Biochemist: We have two chains to discuss. The target is a type VI secretion protein from Acinetobacter, possibly just one domain of it.
Target sequence: MPISQYVAFLAFFICMTTYASESDDMDHHQKSAQEYLHNYGIAYCLSKAEHYREEAGIAMGGYFQLGQHGIDAQQHVRAYIDRQLEEHLGGYKNSPMQAYLMRCLEISYSEEYREHVADVLDHFKD
The binder is a 72-residue minibinder.
Starting binder sequence: NNYPGDPSREEKLEFLEEMAGNVVKWLVAVGAPAEQLASPVMVKNLRKVMTDEEIAEYIEELKEEHEYLKNQ

Predicted starting complex, target first:
């Protein structure tokens, strides 16, 4: 059997297996596109804090790949997060830290953010 | 909700390079093969700023970065 035929079968099998395997092997791979874009935005929110920047960047990469969103959808979610942080980002009386974790969690649970993510997906579906 | 206008080609490229770097780091972290860098979502977005030939070269650069980080 020629090597090209083996490569074609392996590539087809790998493509089918990789598609299913990516879904099975990735943490939270069964989450909806809305949850992936939602969580992308929260990872972006945390990336503003130096303490979380490295892991938040990794998470942003994962949610980008899992969610399969275009950069336009991500840009709009980033803009929303930036506005929320500009309007409300507190601090602590006895710590030099800004309250990114608390604020990003508040945004994560807000109905307004959930609706914004849904609107972005509807706008950029396709 | 206000949707701002499209960023410039240069702004899109910088954004995509940041995202591609994040994807490389994530693939290394989860133990996924570098071939997943040529995913449909990656190629679709890179086409906004690159030709297919440029995409192929760029993905090879990302695969080299993947190998480098994996061996860290």
């Amino acid at each position: 059997m020629p090597i090209s035929q083996y490569v074609a079968f392996l590539a087809f099998f790998i493509c089918m297996t990789t598609y299913a395997s990516e879904s099975d092997d990735m943490d939270h791979h069964q989450k909806s596109a809305q949850e992936y874009l939602h969580n992308y935005g929260i990872a972006y929110c945390l990336s503003k804090a130096e303490h979380y920047r490295e892991e938040a960047g990794i998470a942003m990469g994962g949610y980008f790949q899992l969610g399969q969103h275009g950069i336009d959808a991500q840009q709009h979610v980033r803009a929303y997060i930036d506005r929320q942080l500009e309007e409300h980002l507190g601090g602590y009386k006895n710590s030099p830290m800004q309250a990114y974790l608390m604020r990003c969690l508040e945004i994560s649970y807000s109905e307004e953010y959930r609706e914004h993510v849904a609107d972005v997906l509807d706008h950029f579906k396709d | 909700n206000n949707y701002p206008g499209d960023p410039s080609r240069e702004e899109k490229l910088e954004f995509l390079e940041e995202m591609a770097g994040n994807v490389v780091k994530w693939l290394v972290a989860v133990g996924a093969p570098a071939e997943q860098l040529a995913s449909p979502v990656m190629v679709k977005n890179l086409r906004k700023v690159m030709t297919d030939e440029e995409i192929a070269e760029y993905i090879e650069e990302l695969k080299e970065e993947h190998e480098y980080l994996k061996n860290q």
Where on the target does it sit?

Structural biologist: Mostly on target helices, along a stripe from Y40 through G57, I58, M60, G61, G62, F64, Q65 and L66 to I71, D72, Q75, H76 and R78. A short loop, Q68 to G70, interrupts it, and a separate patch holds D119, V120, H123 and F124. So the surface mixes greasy side chains, glycines with little side chain to offer, and polar or charged groups. Everything we say about binding here is calculated, structures and outcomes alike; none of it has been measured.

Biochemist: And what does the starting binder place there?

Structural biologist: Its first helix supplies K12, F15, L16, E18, M19, N22, V23 and W26. W26 covers the glycine stretch, while F15 and L16 lie against the target's I71. The second helix adds V41, N45 and K48, and the N-terminal loop puts Y3 beside H76, V120, H123 and F124. We can compare each substitution with the parent, meaning the best design so far.

Biochemist: Round 1 is K12I. The binder's K12 lies against the target's I71 in the parent. After K12I, is binding to the target going down?

Structural biologist: No, it is predicted to stay level, so the parent is unchanged. I12 has only a marginal contact with I71. Isoleucine is hydrophobic but lacks lysine's long, charged chain, and the two effects may roughly cancel.

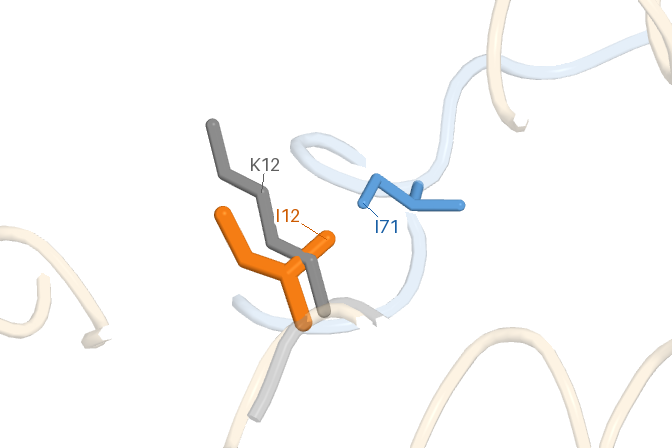
Close-up of K12I, with the old side chain in gray, the new one in orange and the target's I71 in blue. Only one of the repeated predictions is pictured each time, with dashes for its possible hydrogen bonds; the description keeps to bonds found in a majority of the models.

Biochemist: Round 2 is K12V, at the same binder position and facing the same I71. Is it correct to say that this variant outperforms the parent in binding the target?

Structural biologist: Incorrect; the two are predicted to be on par, and the parent stays. V12 keeps the contact with I71. With two uncharged replacements both level, lysine's charge does not look essential here, at least in this starting background.

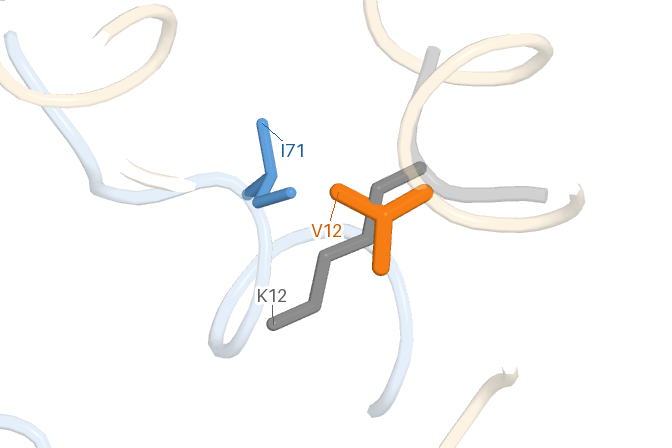
Close-up of K12V beside the target's I71.

Biochemist: Round 3 is N1D, at the binder's first residue, which has no steady contact with the target. Does N1D bring about stronger binding than the parent's?

Structural biologist: No; predicted binding matches the parent, which is kept. D1 has no steady contact either. The substitution adds a negative charge, but with no target partner in reach, it probably has little to act on.

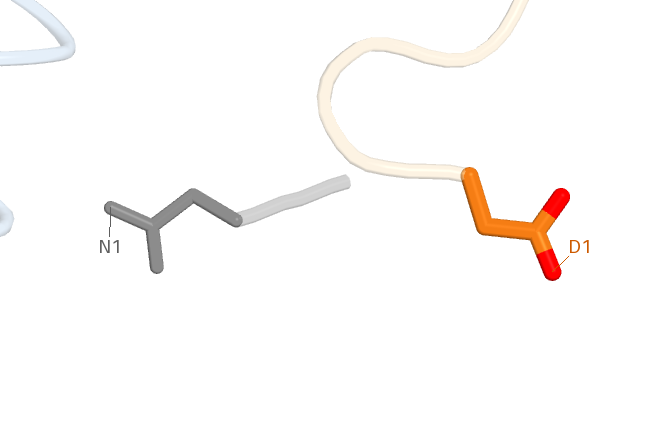
Close-up of N1D, with the old binder laid onto the new pose and no target residue close enough to be drawn.

Biochemist: Round 4 is M42Q, on the binder's second helix. M42 sits at the edge of the target's F64, with only slight contact. Should I prioritize M42Q when choosing which binders to make?

Structural biologist: There's no particular reason to; predicted binding is unchanged and the parent stays. Q42 is just as marginal beside F64. Nearby, binder V23 gains contact with Q65, while S39 loses its hydrogen bond to Q65 and V41 loses F64. A side chain with so little contact probably has little to lose by becoming polar.

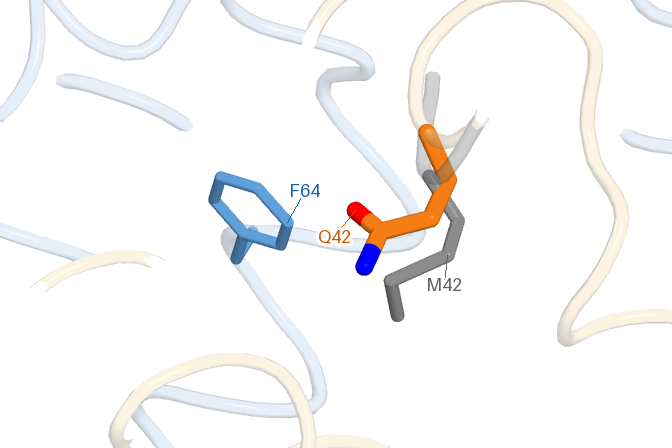
Close-up of M42Q near the target's F64.

Biochemist: Round 5 combines W26H + Q36T + K44N. In the parent, binder W26 covers I58, G61, G62, Q65 and L66; the backbone of Q36 hydrogen-bonds to Q65; and K44 is only loosely near D126. Does binding go down with all three?

Structural biologist: Yes, it is predicted to go down, so the parent stays. H26 still touches I58, G61 and G62, and its side chain hydrogen-bonds to the backbone of I58, but it loses Q65 and L66. T36 only grazes Q65, and N44 has no steady contact. Histidine is smaller and more polar than tryptophan, which may contribute, but the three changes can't be separated.

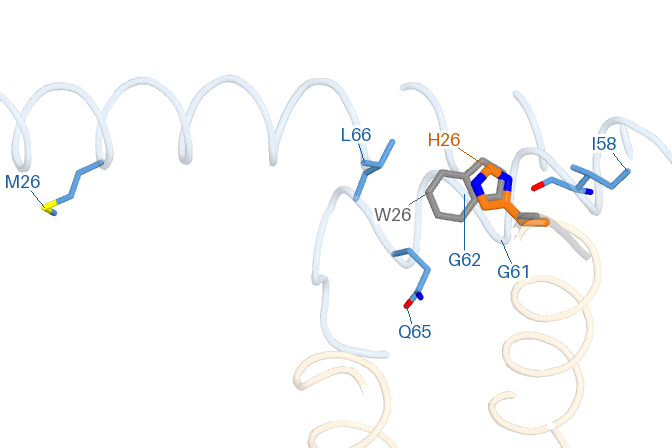
Close-up of W26H with the target's M26, I58, G61, G62, Q65 and L66.

Biochemist: Round 6 is E18L. Binder E18 forms a salt bridge with the target's R78. Does the E18L variant outperform the parent?

Structural biologist: It does not; it is predicted to perform on par, and the parent stays. L18 has no steady contact with the target, so the salt bridge is simply gone. That suggests this charge pair, however sensible it looks, adds little to the predicted binding.

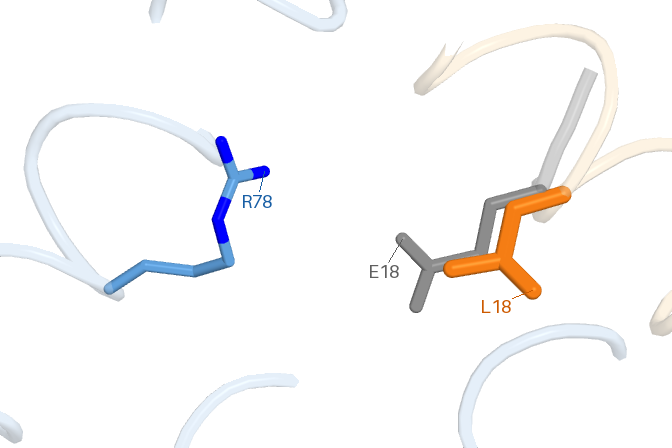
Close-up of E18L near the target's R78.

Biochemist: Round 7 is N45L, on the second helix. Binder N45 lies against G70 and I71, and its side chain hydrogen-bonds to the backbone of I71. Does N45L give stronger binding than the parent?

Structural biologist: No, predicted binding weakens, and the parent stays. L45 keeps G70 and I71 and adds F64, but leucine cannot make that side-chain hydrogen bond. Elsewhere K12 loses I71, S39 loses its bond to Q65, and K48 loses its salt bridge with D72. The likely lesson is that extra greasy contact doesn't replace the polar one here.

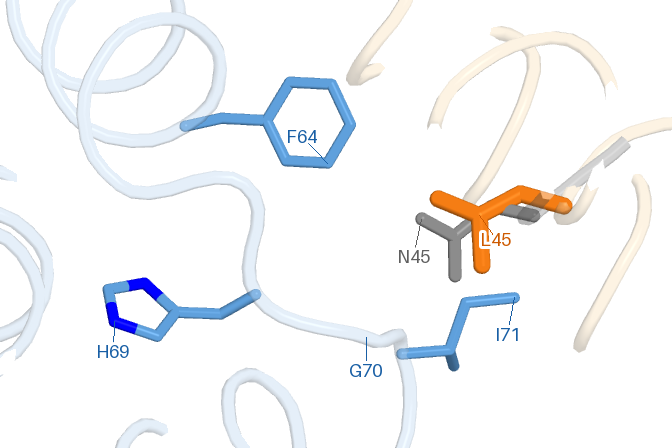
Close-up of N45L with the target's F64, H69, G70 and I71.

Biochemist: Round 8 is F15L, on the first helix. Binder F15 touches the target's I71, Q74 and R78. Should I prioritize F15L when choosing which binders to make?

Structural biologist: Yes, prioritize it; binding is predicted to rise, and F15L becomes the new parent. L15 holds I71 and R78 and exchanges Q74 for Q75. In the loop, though, Y3 loses V120 and P4 loses H76, so the contacts don't explain the gain. They show only that leucine can keep the hydrophobic contact without an aromatic ring.

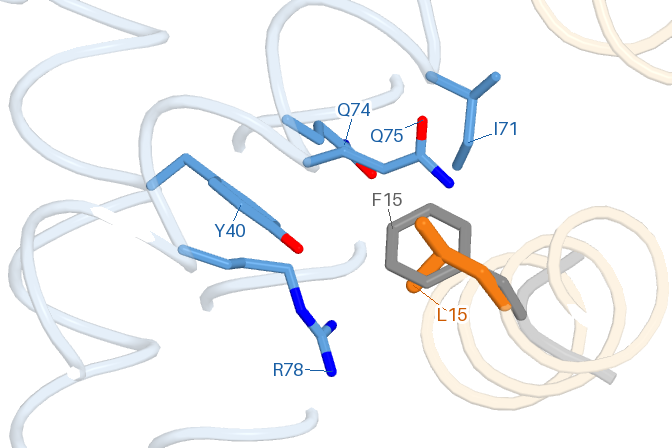
Close-up of F15L with the target's Y40, I71, Q74, Q75 and R78.

Biochemist: Round 9 is L15V, at that same position. The parent's L15 contacts I71, Q75 and R78. Is binding going down after L15V?

Structural biologist: Yes, it is predicted to go down, so leucine stays in the parent. V15 still touches the same three target residues, so the contact list doesn't account for the drop. Valine is smaller than leucine, and perhaps fills the space less well.

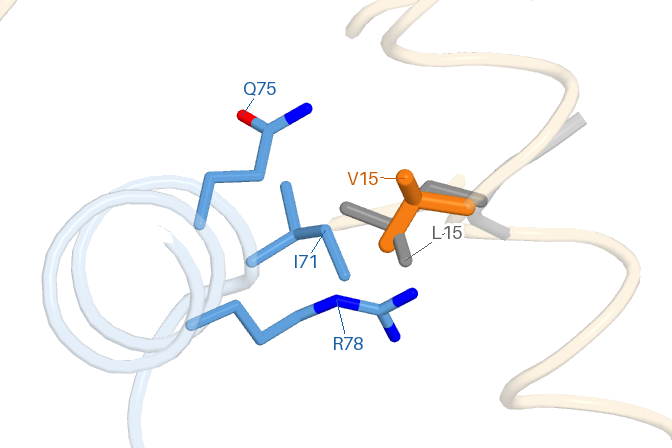
Close-up of L15V with the target's I71, Q75 and R78.

Biochemist: Round 10 is Y3F, in the N-terminal loop. In the current parent, binder Y3 rests against H76. Is it right that Y3F outperforms the parent?

Structural biologist: No, the prediction puts them level, and the parent stays. F3 reaches H76, D119, V120 and H123, more than tyrosine touches here, yet there is no predicted gain. Both side chains are aromatic, so the ring may matter more than tyrosine's hydroxyl.

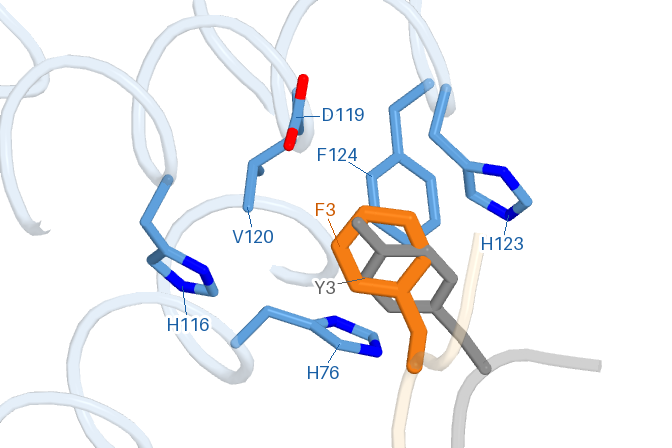
Close-up of Y3F with the target's H76, H116, D119, V120, H123 and F124.

Biochemist: Round 11 is L16Q, on the first helix, where binder L16 lies against I71. Does L16Q bring about stronger binding than the parent's?

Structural biologist: No, it is predicted to weaken binding, and the parent stays. Q16 keeps only a faint contact with I71. The probable reason is polarity: glutamine is a poorer match than leucine for a hydrophobic isoleucine.

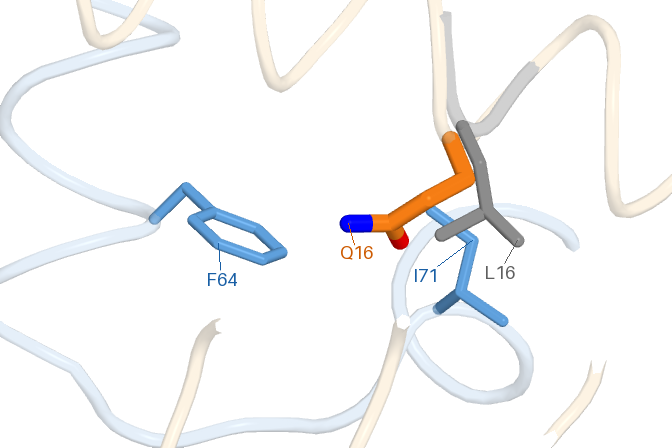
Close-up of L16Q with the target's F64 and I71.

Biochemist: Round 12 joins L16Y + N22Q + V23I, all on the first helix. In the parent, L16 contacts I71, N22 contacts G57, and V23 contacts G61 and F64. Should this combination be a priority?

Structural biologist: No, deprioritize it; predicted binding falls by a large margin, and the parent stays. Y16 still meets I71, Q22 moves from G57 to M60, and I23 keeps G61 and F64. Binder M19 gains Q74, but V41 loses F64, and N45 loses both F64 and G70. All three new side chains are bulkier, which may disturb the fit, but no single one can be blamed.

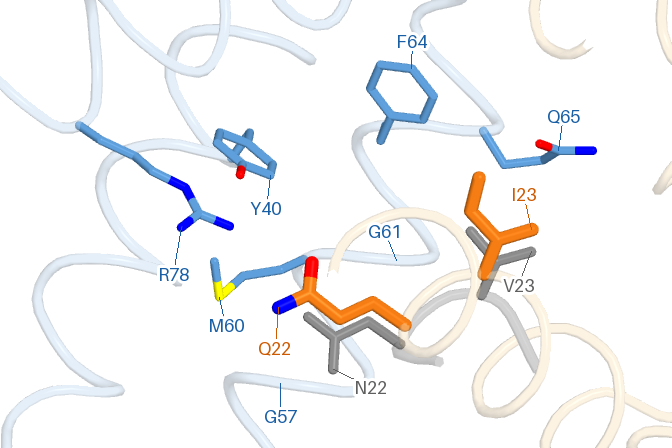
Close-up of N22Q and V23I with the target's Y40, G57, M60, G61, F64, Q65 and R78.

Biochemist: Round 13 is S39D, in the loop before the second helix. Binder S39 hydrogen-bonds to the target's Q65. After S39D, does binding go down?

Structural biologist: It does, according to the prediction, and the parent stays. D39 has only weak contact with Q65 and Q68, and the hydrogen bond is gone. Y3 gains V120 and a side-chain hydrogen bond to the backbone of D119, while N45 loses F64. Aspartate brings a negative charge with no positive partner among its contacts, a plausible cost.

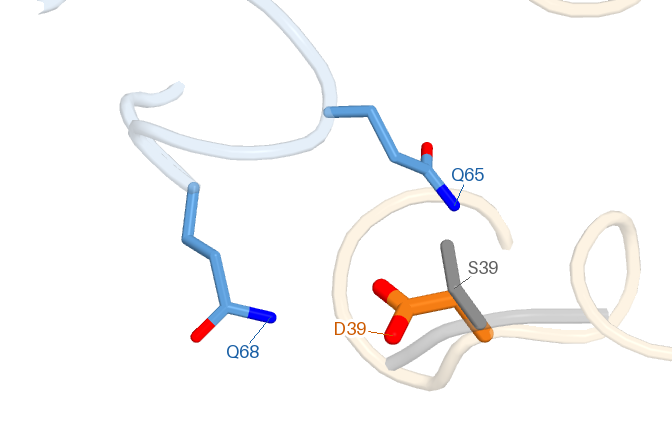
Close-up of S39D with the target's Q65 and Q68.

Biochemist: Round 14 is P7F, in the N-terminal loop. Binder P7 touches Q75. Does the P7F variant outperform the parent?

Structural biologist: Correct, it is predicted to outperform it, and P7F joins F15L in the new parent. F7 covers both Q75 and H76. Y3 also gains V120 and a side-chain hydrogen bond to its backbone, and M42 now contacts F64. A larger, aromatic side chain probably covers more of this surface than proline does.

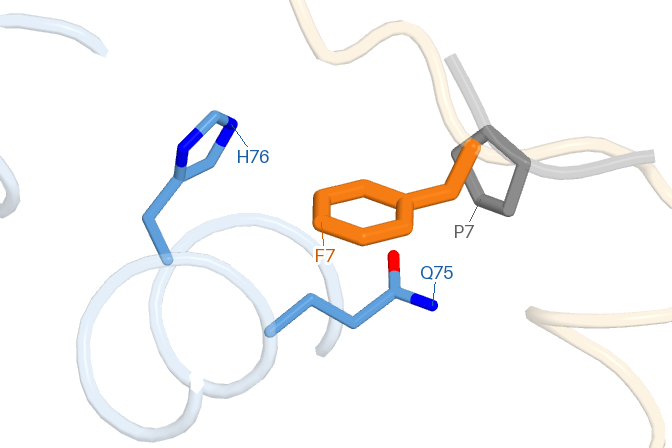
Close-up of P7F with the target's Q75 and H76.

Biochemist: Round 15 combines L15F + V41Q + K48R. In the parent, L15 meets I71, Q75 and R78; V41 meets F64, Q65 and Q68; and K48 has a salt bridge with D72. Is binding stronger than the parent's?

Structural biologist: No; predicted binding matches the parent, which is retained. F15 touches F64, I71, Q74, Q75 and R78. Q41 shifts to Q68 and H69, and R48 keeps D72 while adding I71. On the other side, K12 loses a salt bridge with D72, S39 its bond to Q65, and K44 its contact with D126. Gains and losses may offset each other, but the trio doesn't show which change does what.

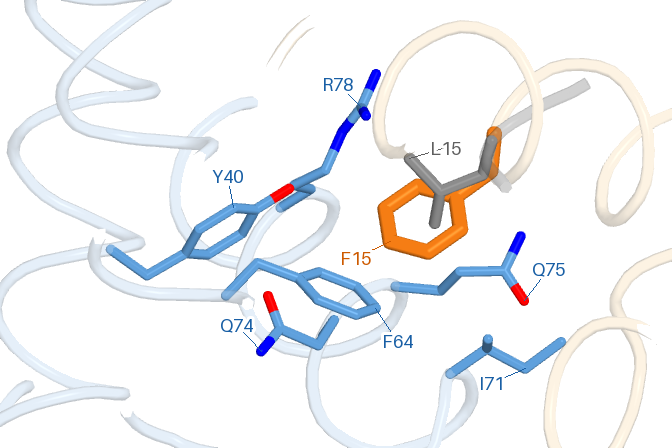
Close-up of L15F with the target's Y40, F64, I71, Q74, Q75 and R78.

Biochemist: Round 16 is N22R + V41Q + K48R. The parent's N22 touches G57, V41 touches F64, Q65 and Q68, and K48 pairs with D72. Should I prioritize this one?

Structural biologist: Yes, prioritize it; binding is predicted to rise, and all three substitutions enter the new parent. R22 keeps G57 and adds M60, Q41 contacts Q68 and H69, and R48 preserves the salt bridge with D72. N45 also gains a side-chain hydrogen bond to the backbone of H69, although S39 loses Q65. Arginine's longer chain may help by reaching M60, but the credit belongs to the combination.

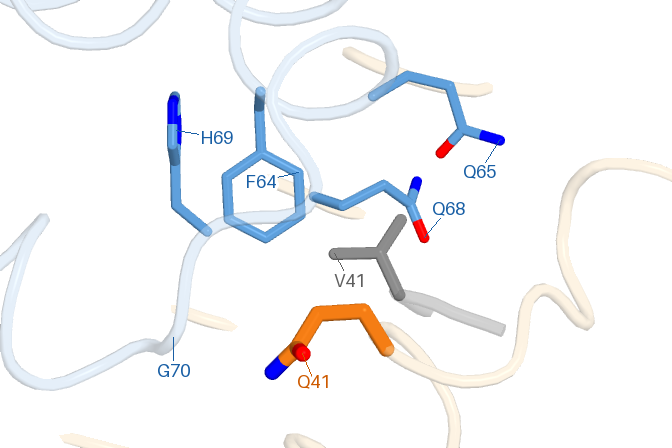
Close-up of V41Q with the target's F64, Q65, Q68, H69 and G70.

Biochemist: Round 17 is Y3N + M19F + Q41T. In the parent, Y3 contacts H76, V120, H123 and F124; M19 contacts Y40, M60 and F64; and Q41 contacts Q68 and H69. Is binding going down?

Structural biologist: Yes, and the predicted fall is large, so the parent stays. N3 has no steady contact. F19 keeps Y40 and F64 and adds I71 and Q74, but loses M60, while T41 keeps only Q68. F7 also loses H76, and K12 its salt bridge with D72. Losing the aromatic ring at position 3 is a likely contributor, though the other two changes could share the blame.

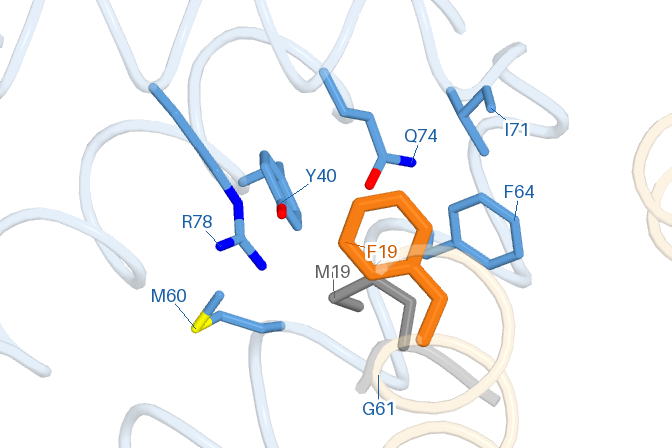
Close-up of M19F with the target's Y40, M60, G61, F64, I71, Q74 and R78.

Biochemist: Round 18 is L15Q. The parent's L15 again touches I71, Q75 and R78. Is it correct to say that L15Q outperforms the parent?

Structural biologist: Incorrect; performance is predicted to be on par, and the parent stays. Q15 keeps Q75 and R78 and hydrogen-bonds to Q74, but gives up I71. That new polar contact may compensate for the lost hydrophobic one.

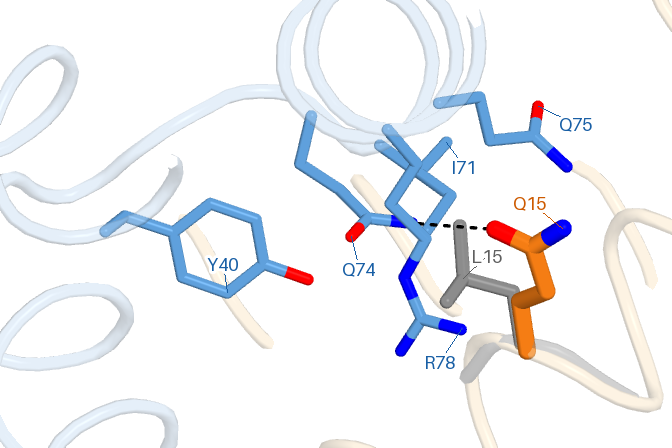
Close-up of L15Q with the target's Y40, I71, Q74, Q75 and R78.

Biochemist: Which design finishes on top?

Structural biologist: The parent from round 16, carrying P7F, F15L, N22R, V41Q and K48R. It is predicted to bind far better than the starting design, and its modelled interface is confident.
Final binder sequence: NNYPGDFSREEKLELLEEMAGRVVKWLVAVGAPAEQLASPQMVKNLRRVMTDEEIAEYIEELKEEHEYLKNQ

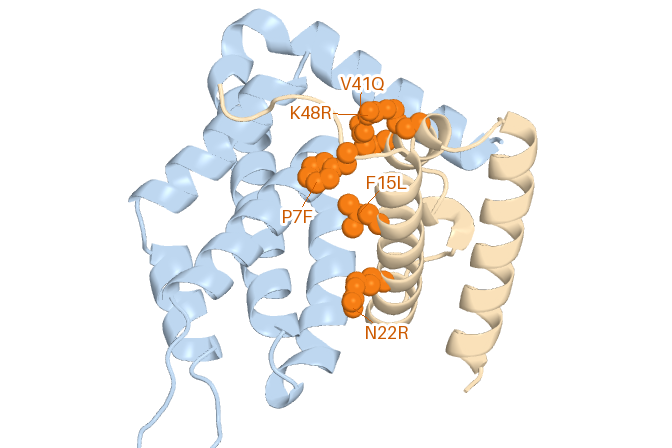
The whole final complex, with the target in pale blue, the binder in pale orange and the side chains that differ from the start as orange spheres.

Biochemist: So what does this target want from a binder?

Structural biologist: The predictions favor hydrophobic side chains on the first helix where it meets I71. Leucine at 16 does better than glutamine. At 15, leucine beats phenylalanine in the starting background and valine later on, while glutamine comes out level, so that position tolerates some polarity. W26 covers the glycine stretch, and its loss occurs only within a weakened trio, so keeping it is the cautious choice.

Biochemist: And the loop at the N-terminus?

Structural biologist: Aromatic residues suit it. Phenylalanine at 7 is favored over proline, and tyrosine or phenylalanine serves equally at 3. Asparagine at 3 appears only in a combination that falls badly, so that warning is strong but not isolated.

Biochemist: Where does polarity pay?

Structural biologist: On the second helix, facing the target's 68 to 72 stretch. N45 should keep its side-chain hydrogen bonding, since leucine there is predicted to be worse. Q41 and R48, together with R22 on the first helix, come as a favored set whose individual shares are unknown. At 39, serine is preferred to aspartate.

Biochemist: What should a designer avoid?

Structural biologist: Avoid trading N45 for grease, putting a negative charge at 39, or making L16 polar. Be wary of bulking up 16, 22 and 23 together. Don't assume every charge pair matters, either: E18's salt bridge can go without a predicted loss, and K12 can become isoleucine or valine at no predicted cost, though all of those were judged only in the starting background.